User: The site on this BON domain-containing protein mixes aromatic rings with charged and polar groups. How can a minibinder cover the rings while giving the polar atoms partners to replace water?

Target: MQTRTLRRESLVNDDAAVSQLVDARAALQSSNIYVLRKLQVDREGSGIVLRGHVESFYHKQLAQELVRAAVEGVEVLNSLQVVYTPKSDYLTGTR

Starting binder: SIQAGVDFYYNEFKAMGKSPKSAKKFKKALKKIKKKAKKAGPSMSEEEIGRMMDDAMRELLALPN

Modelled complex:
């Protein structure tokens, strides 16, 4: 009974869902940050999910902000995993 | 905004199951970074601010609970 009310009712919603994914991917692809251009954007229910690895929580936040700005009114689930380099590599990796 | 970054980092840290004392220490570190960033104005980039917050988080994540 309840499952009938949750079904999609028109193809117009499918077109909007595809457009939202295209816009979100374009926002990330336009970034100067290489890691953000590699992230995965998928549909998650009526919303969008971000998957992949980033090097910092700054990148995790920035990816979410770019996508939210590109697809207003759409729920964005941030499932990005932050993978730090070892602390010694971090200090020496800036050379 | 700087405060949006503070809130994001604090929530991410809290989700890691560290002690309330560790979370409070991190919150203090974030407030110090926020003050420094506001004082520096445009001379400090958002990336630099984020790097400072990541550094503070990494240091506290390395400590025992």
């Amino acid at each position: 009974m309840q499952t009938r009310t949750l079904r999609r009712e028109s193809l117009v919603n499918d077109d909007a869902a595809v457009s939202q994914l295209v816009d979100a991917r374009a926002a990330l692809q336009s970034s100067n940050i290489y890691v953000l251009r590699k992230l995965q954007v998928d549909r998650e229910g009526s919303g969008i999910v971000l998957r992949g690895h980033v090097e910092s929580f700054y990148h995790k936040q920035l990816a979410q902000e770019l996508v939210r700005a590109a697809v207003e009114g759409v729920e964005v689930l941030n499932s990005l995993q932050v993978v730090y380099t070892p602390k010694s590599d971090y200090l020496t990796g800036t050379r | 905004s700087i405060q949006a970054g503070v809130d994001f980092y604090y929530n991410e840290f809290k989700a890691m199951g560290k002690s309330p004392k560790s979370a409070k220490k991190f919150k203090k570190a974030l407030k110090k970074i926020k003050k420094k960033a506001k004082k520096a104005g445009p001379s400090m980039s958002e990336e630099e601010i984020g790097r400072m917050m990541d550094d503070a988080m990494r240091e506290l994540l390395a400590l025992p609970n």

Advisor: The binder sets helices 1 and 3 against target F57, Y58, K60 and Q61, on a helix, and S56, Y84 and T85, in loops. All structures and outcomes here are computed, not measured. Each step mutates the best design so far, called the reference.

User: True or false: M to L at position 16, G to I at 50 and E to L at 59 together favor binding.

Advisor: False; predicted binding is far worse. In the reference, binder M16 lies against target F57, G50 grazes target Y58, and E59 has no stable partner. The variant has no reliable placement, and no single mutation can be blamed.

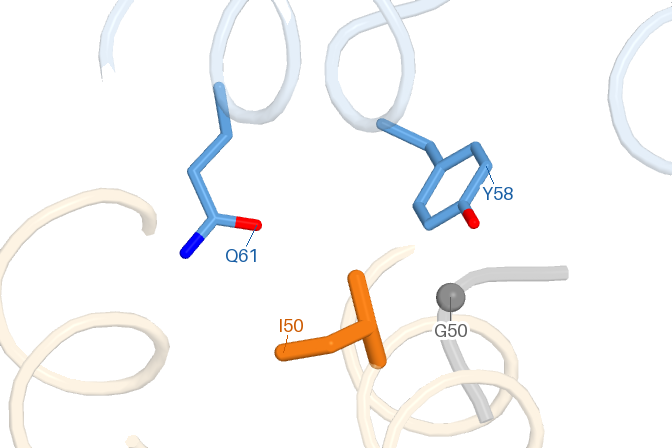
G to I at position 50, with the old residue gray, the new one orange, and target Y58 and Q61 blue. These views use one predicted model apiece and draw its polar contacts as dashes; the text follows the consensus of the predictions, so the two can differ.

User: Does F to L at position 8 favor or disfavor binding?

Advisor: It strongly disfavors predicted binding. Binder F8 rests against target F57, K60 and Q61, and with leucine no convincing complex emerges. Leucine is hydrophobic too, but probably cannot replace the broad ring.

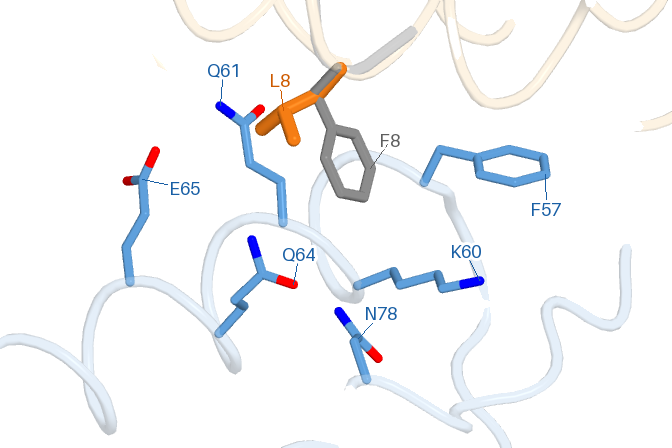
F to L at position 8, overlaid on the reference pose near target F57, K60 and Q61.

User: Were the binder to carry D to W at position 54, how would it fare?

Advisor: Far worse, by prediction. Binder D54 touches target S56 and hydrogen-bonds to Y84 and the F57 backbone. Tryptophan leaves the docking uncertain, plausibly because a bulky ring replaces a compact hydrogen-bond acceptor.

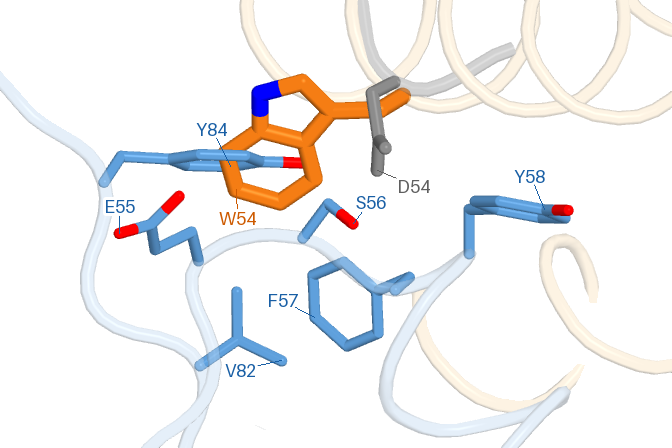
D to W at position 54, overlaid on the reference pose near target S56, F57 and Y84.

User: Suppose Y to P at position 9 is present. Is this a poorer binder?

Advisor: Yes, a much poorer one in the model, with no dependable pose. Binder Y9 meets target F57 and hydrogen-bonds to the Y58 backbone. Proline lacks the aromatic ring and hydroxyl, and may also distort helix 1.

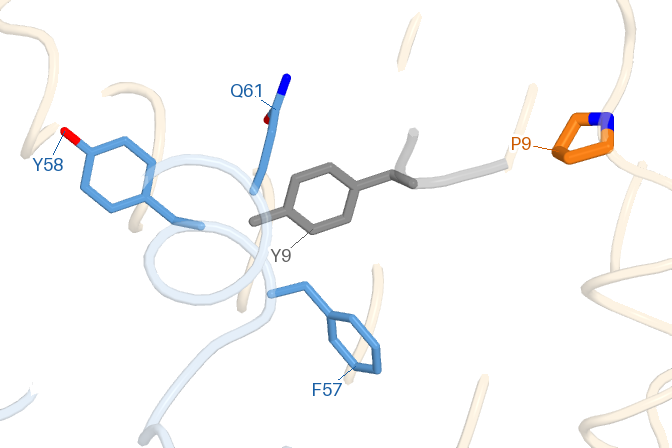
Y to P at position 9, overlaid on the reference pose near target F57 and Y58.

User: Is binding worse after F to N at position 8, R to M at 58 and E to K at 59?

Advisor: Yes, it is predicted to be far worse, and the placement is unresolved. Besides the F8 ring, the binder gives up R58, which leans on target Y84 and hydrogen-bonds to the T85 backbone. Either loss could matter, but this step cannot separate the mutations.

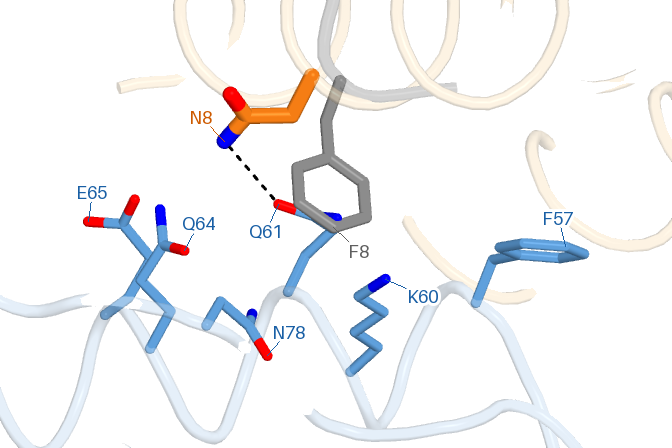
F to N at position 8, near target F57, K60 and Q61.

User: True or false: L to F at position 60 favors binding.

Advisor: True; predicted binding improves, and this becomes the reference. Neither residue keeps steady contact with the target, so contacts do not explain the gain. Phenylalanine might support helix 3 through packing within the binder.

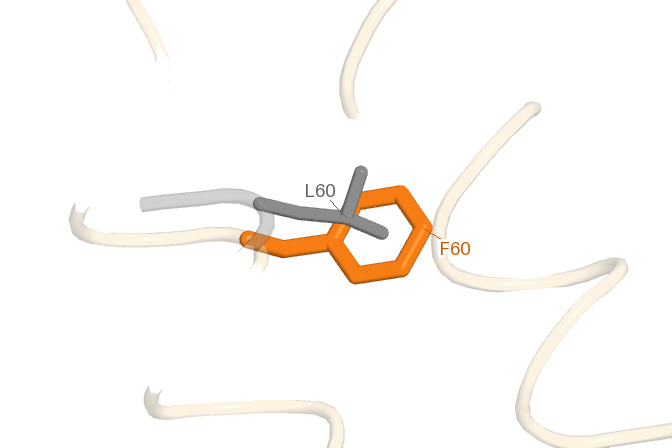
L to F at binder position 60, with no target residue close enough to draw.

User: Comment on whether D to H at position 54 helps binding.

Advisor: It sharply weakens predicted binding, leaving no trustworthy pose. In this reference, binder D54 hydrogen-bonds to target Y84 and the backbones of both F57 and Y58. Histidine, like tryptophan, probably cannot reproduce the carboxylate's geometry and charge.

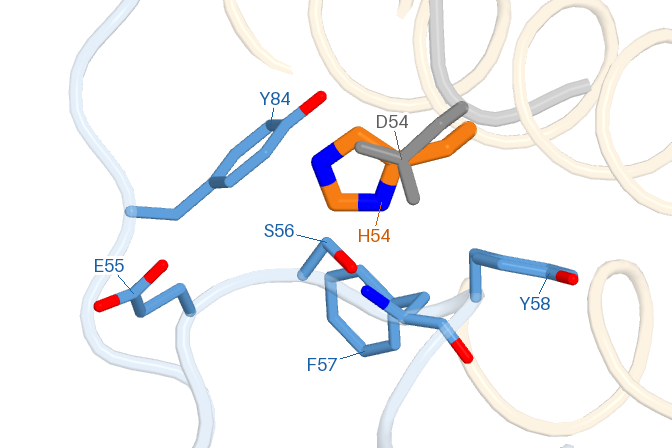
D to H at position 54, overlaid on the reference pose near target F57, Y58 and Y84.

User: How would the binder fare with E to R at position 12, E to L at 47 and D to N at 55?

Advisor: It is expected to fare far worse. Binder E12 and D55 form salt bridges with target K60 and K87 respectively, while binder E47 lies against target Y58. The variant has no settled pose. Arginine may repel K60, though its effect is not isolated.

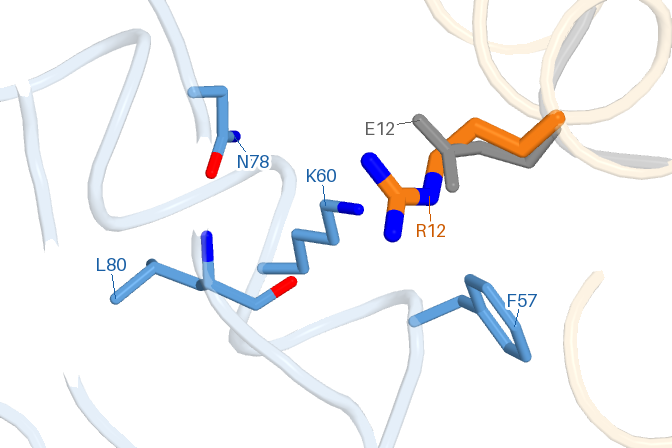
E to R at position 12, overlaid on the reference pose near target F57 and K60.

User: Suppose the mutation is Y to R at position 9. Does binding suffer?

Advisor: Yes, predicted binding is worse. Arginine hydrogen-bonds to target Q61 in place of tyrosine's contacts with F57 and Y58. Binder F8 also parts from target F57, and hydrogen bonds from binder D54 and R58 to target Y84 and T85 disappear. The new bond apparently cannot compensate.

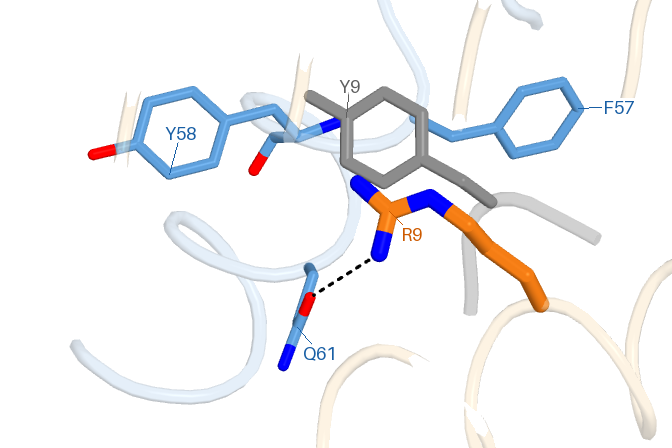
Y to R at position 9, near target F57, Y58 and Q61.

User: Is the binder worse after Y to A at position 9?

Advisor: Yes, far worse in the prediction. Alanine makes no lasting target contact, and binder R58 loses its bond to the target T85 backbone. Since alanine suits helices, the missing tyrosine contacts are a likelier cause than helix damage.

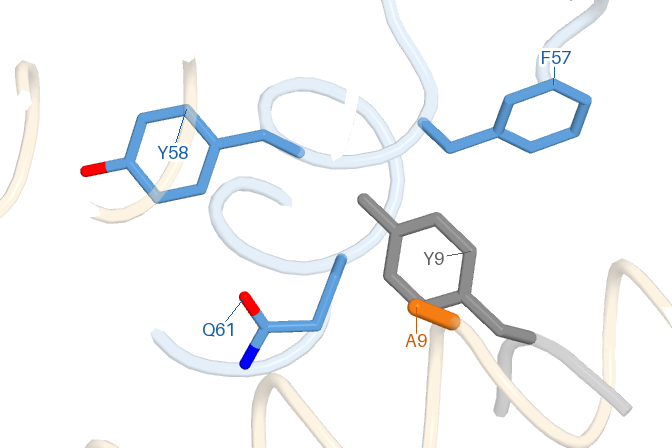
Y to A at position 9, near target F57, Y58 and Q61.

User: True or false: G to L at position 50 favors binding.

Advisor: False; computed binding is far worse. Where glycine only skims target Y58, leucine presses against Y58 and Q61, and binder R51 and D54 gain packing against that tyrosine. However, binder M16 loses target F57, and R58 its bond to target T85. The added bulk seems to shift the binder, so new contacts need not mean a better fit.

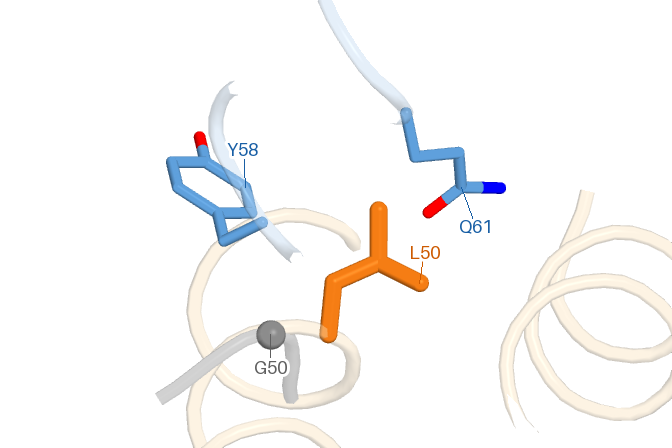
G to L at position 50, near target Y58 and Q61.

User: Does Y to D at position 9 help or hurt?

Advisor: It greatly hurts predicted binding, and no clear pose remains. Aspartate is short and charged, so it probably neither covers target F57 nor reaches the Y58 backbone as tyrosine does.

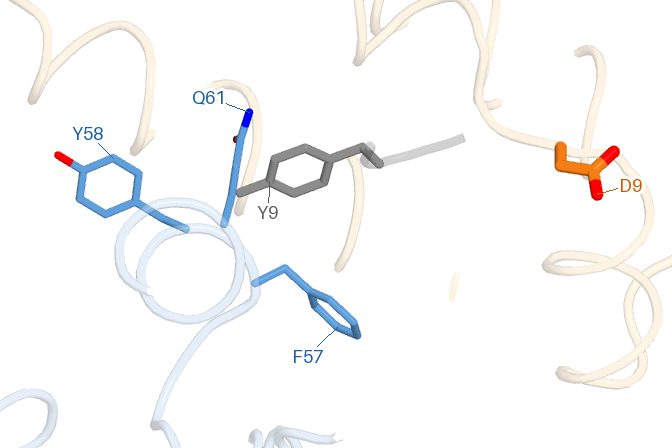
Y to D at position 9, overlaid on the reference pose near target F57 and Y58.

User: Were the binder to carry G to Q at position 5, how would it compare?

Advisor: It is predicted to bind better, and becomes the reference. Glycine brushes target Q61, while glutamine brushes both Y58 and Q61. Such light contact explains little; replacing flexible glycine may instead steady helix 1.

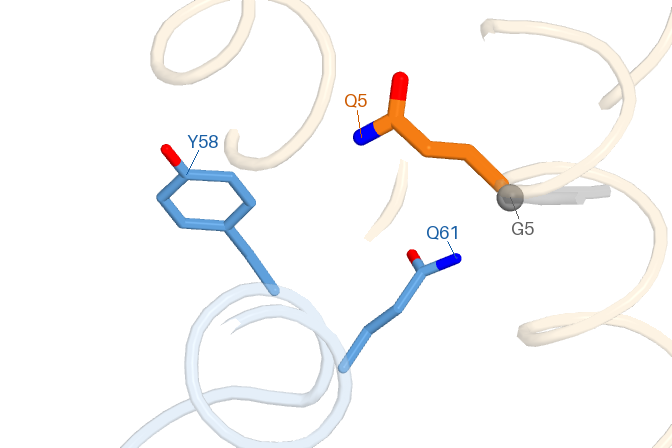
G to Q at position 5, near target Y58 and Q61.

User: Suppose Q to T at position 5, F to H at 8 and G to M at 50 come together. Is the binder poorer?

Advisor: Yes, much poorer by prediction, and it cannot be placed reliably. Binder F8's contacts with target F57, K60 and Q61 would fall to a smaller, more polar ring, while positions 5 and 50 both change beside target Y58. Earlier steps cast suspicion on 8 and 50, without settling the cause.

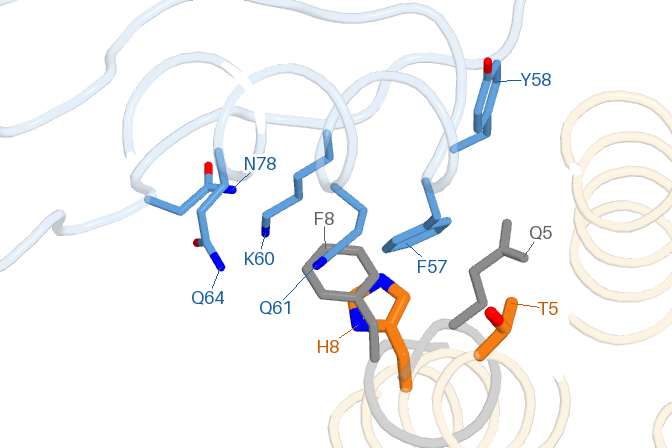
F to H at position 8 and Q to T at 5, near target F57, Y58, K60 and Q61.

User: Is binding worse after M to W at position 16?

Advisor: Yes, modelled binding is far worse. Methionine fits against target F57, whereas tryptophan hardly meets it, and binder R58 loses its bond to target T85. A flexible chain may follow this surface better than a rigid double ring.

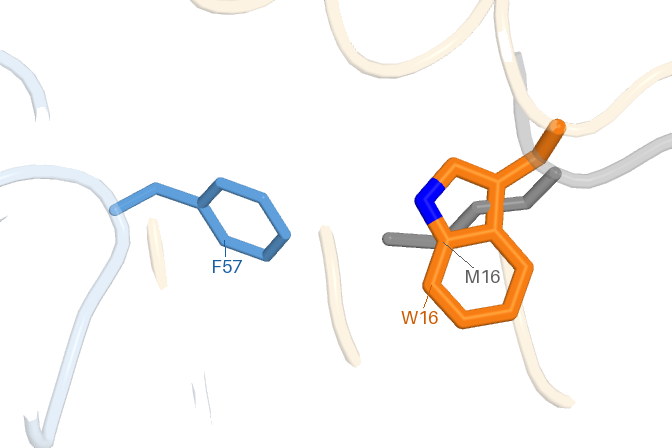
M to W at position 16, near target F57.

User: True or false: G to W at position 50 favors binding.

Advisor: False; predicted binding falls steeply, with no credible pose. As with leucine, the likely trouble is too little room beside target Y58, which even glycine grazes.

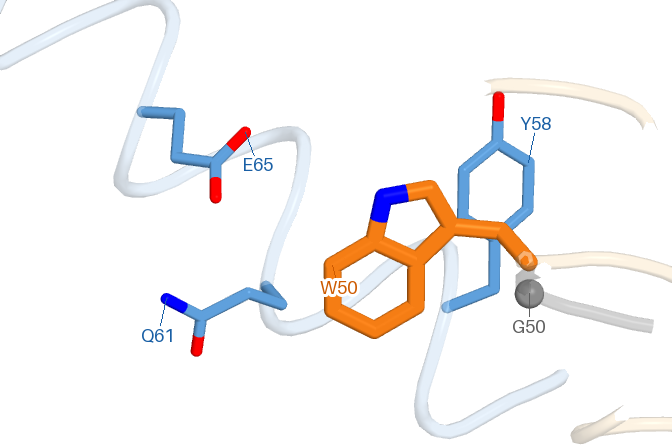
G to W at position 50, near target Y58, Q61 and E65.

User: Comment on whether M to L at position 57 favors binding.

Advisor: It strongly disfavors binding in the model. Leucine keeps methionine's contact with target F57, but binder D54 loses hydrogen bonds to target Y58 and Y84, as does R58 to target T85. The branched side chain may nudge helix 3 out of alignment.

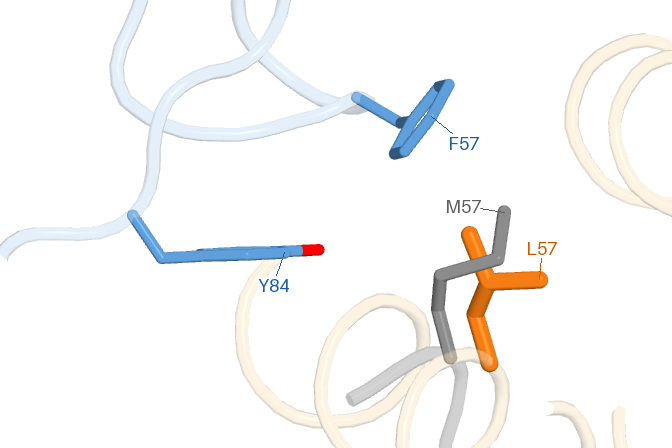
M to L at binder position 57, near target F57 and Y84.

User: How would the binder fare with K to P at position 18, K to N at 31 and E to P at 46?

Advisor: Better, by prediction, and all three are kept. Binder positions 18, in a loop, and 31, in helix 2, have no steady target partner, and 46 only skims target Y58 before and after. Binder M57 gains contact with target Y84, while D54 loses a backbone hydrogen bond with it. The prolines may stiffen the binder, but no mutation can be credited alone.

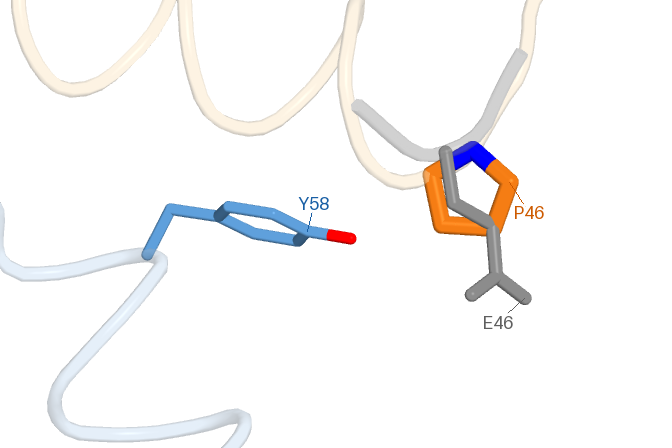
E to P at position 46, near target Y58.

User: Which design is best overall, and what does this target want?

Advisor: The best carries G to Q at position 5, K to P at 18, K to N at 31, E to P at 46 and L to F at 60. It is predicted to bind far better than the start, with a confidently modelled interface.

Final binder: SIQAQVDFYYNEFKAMGPSPKSAKKFKKALNKIKKKAKKAGPSMSPEEIGRMMDDAMREFLALPN

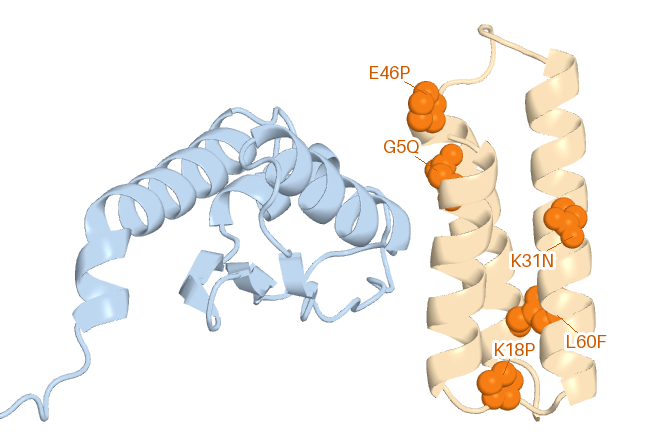
The final complex, with the target pale blue, the binder pale orange and the side chains that differ from the start as orange spheres.

The predictions favor surrounding target F57 with aromatic F8 and Y9 and flexible M16 and M57 from the binder. Polar partners complete the fit: Y9 bonds to the target Y58 backbone, acidic E12 pairs with target K60, compact D54 bonds to target Y84 and the F57 and Y58 backbones, and long R58 reaches the target T85 backbone.

They disfavor bulk at binder position 50, ring loss at 8 or 9, rings at 54, tryptophan at 16 and leucine at 57. The predicted gains come from keeping this central set intact and changing residues at the rim of the interface or away from it.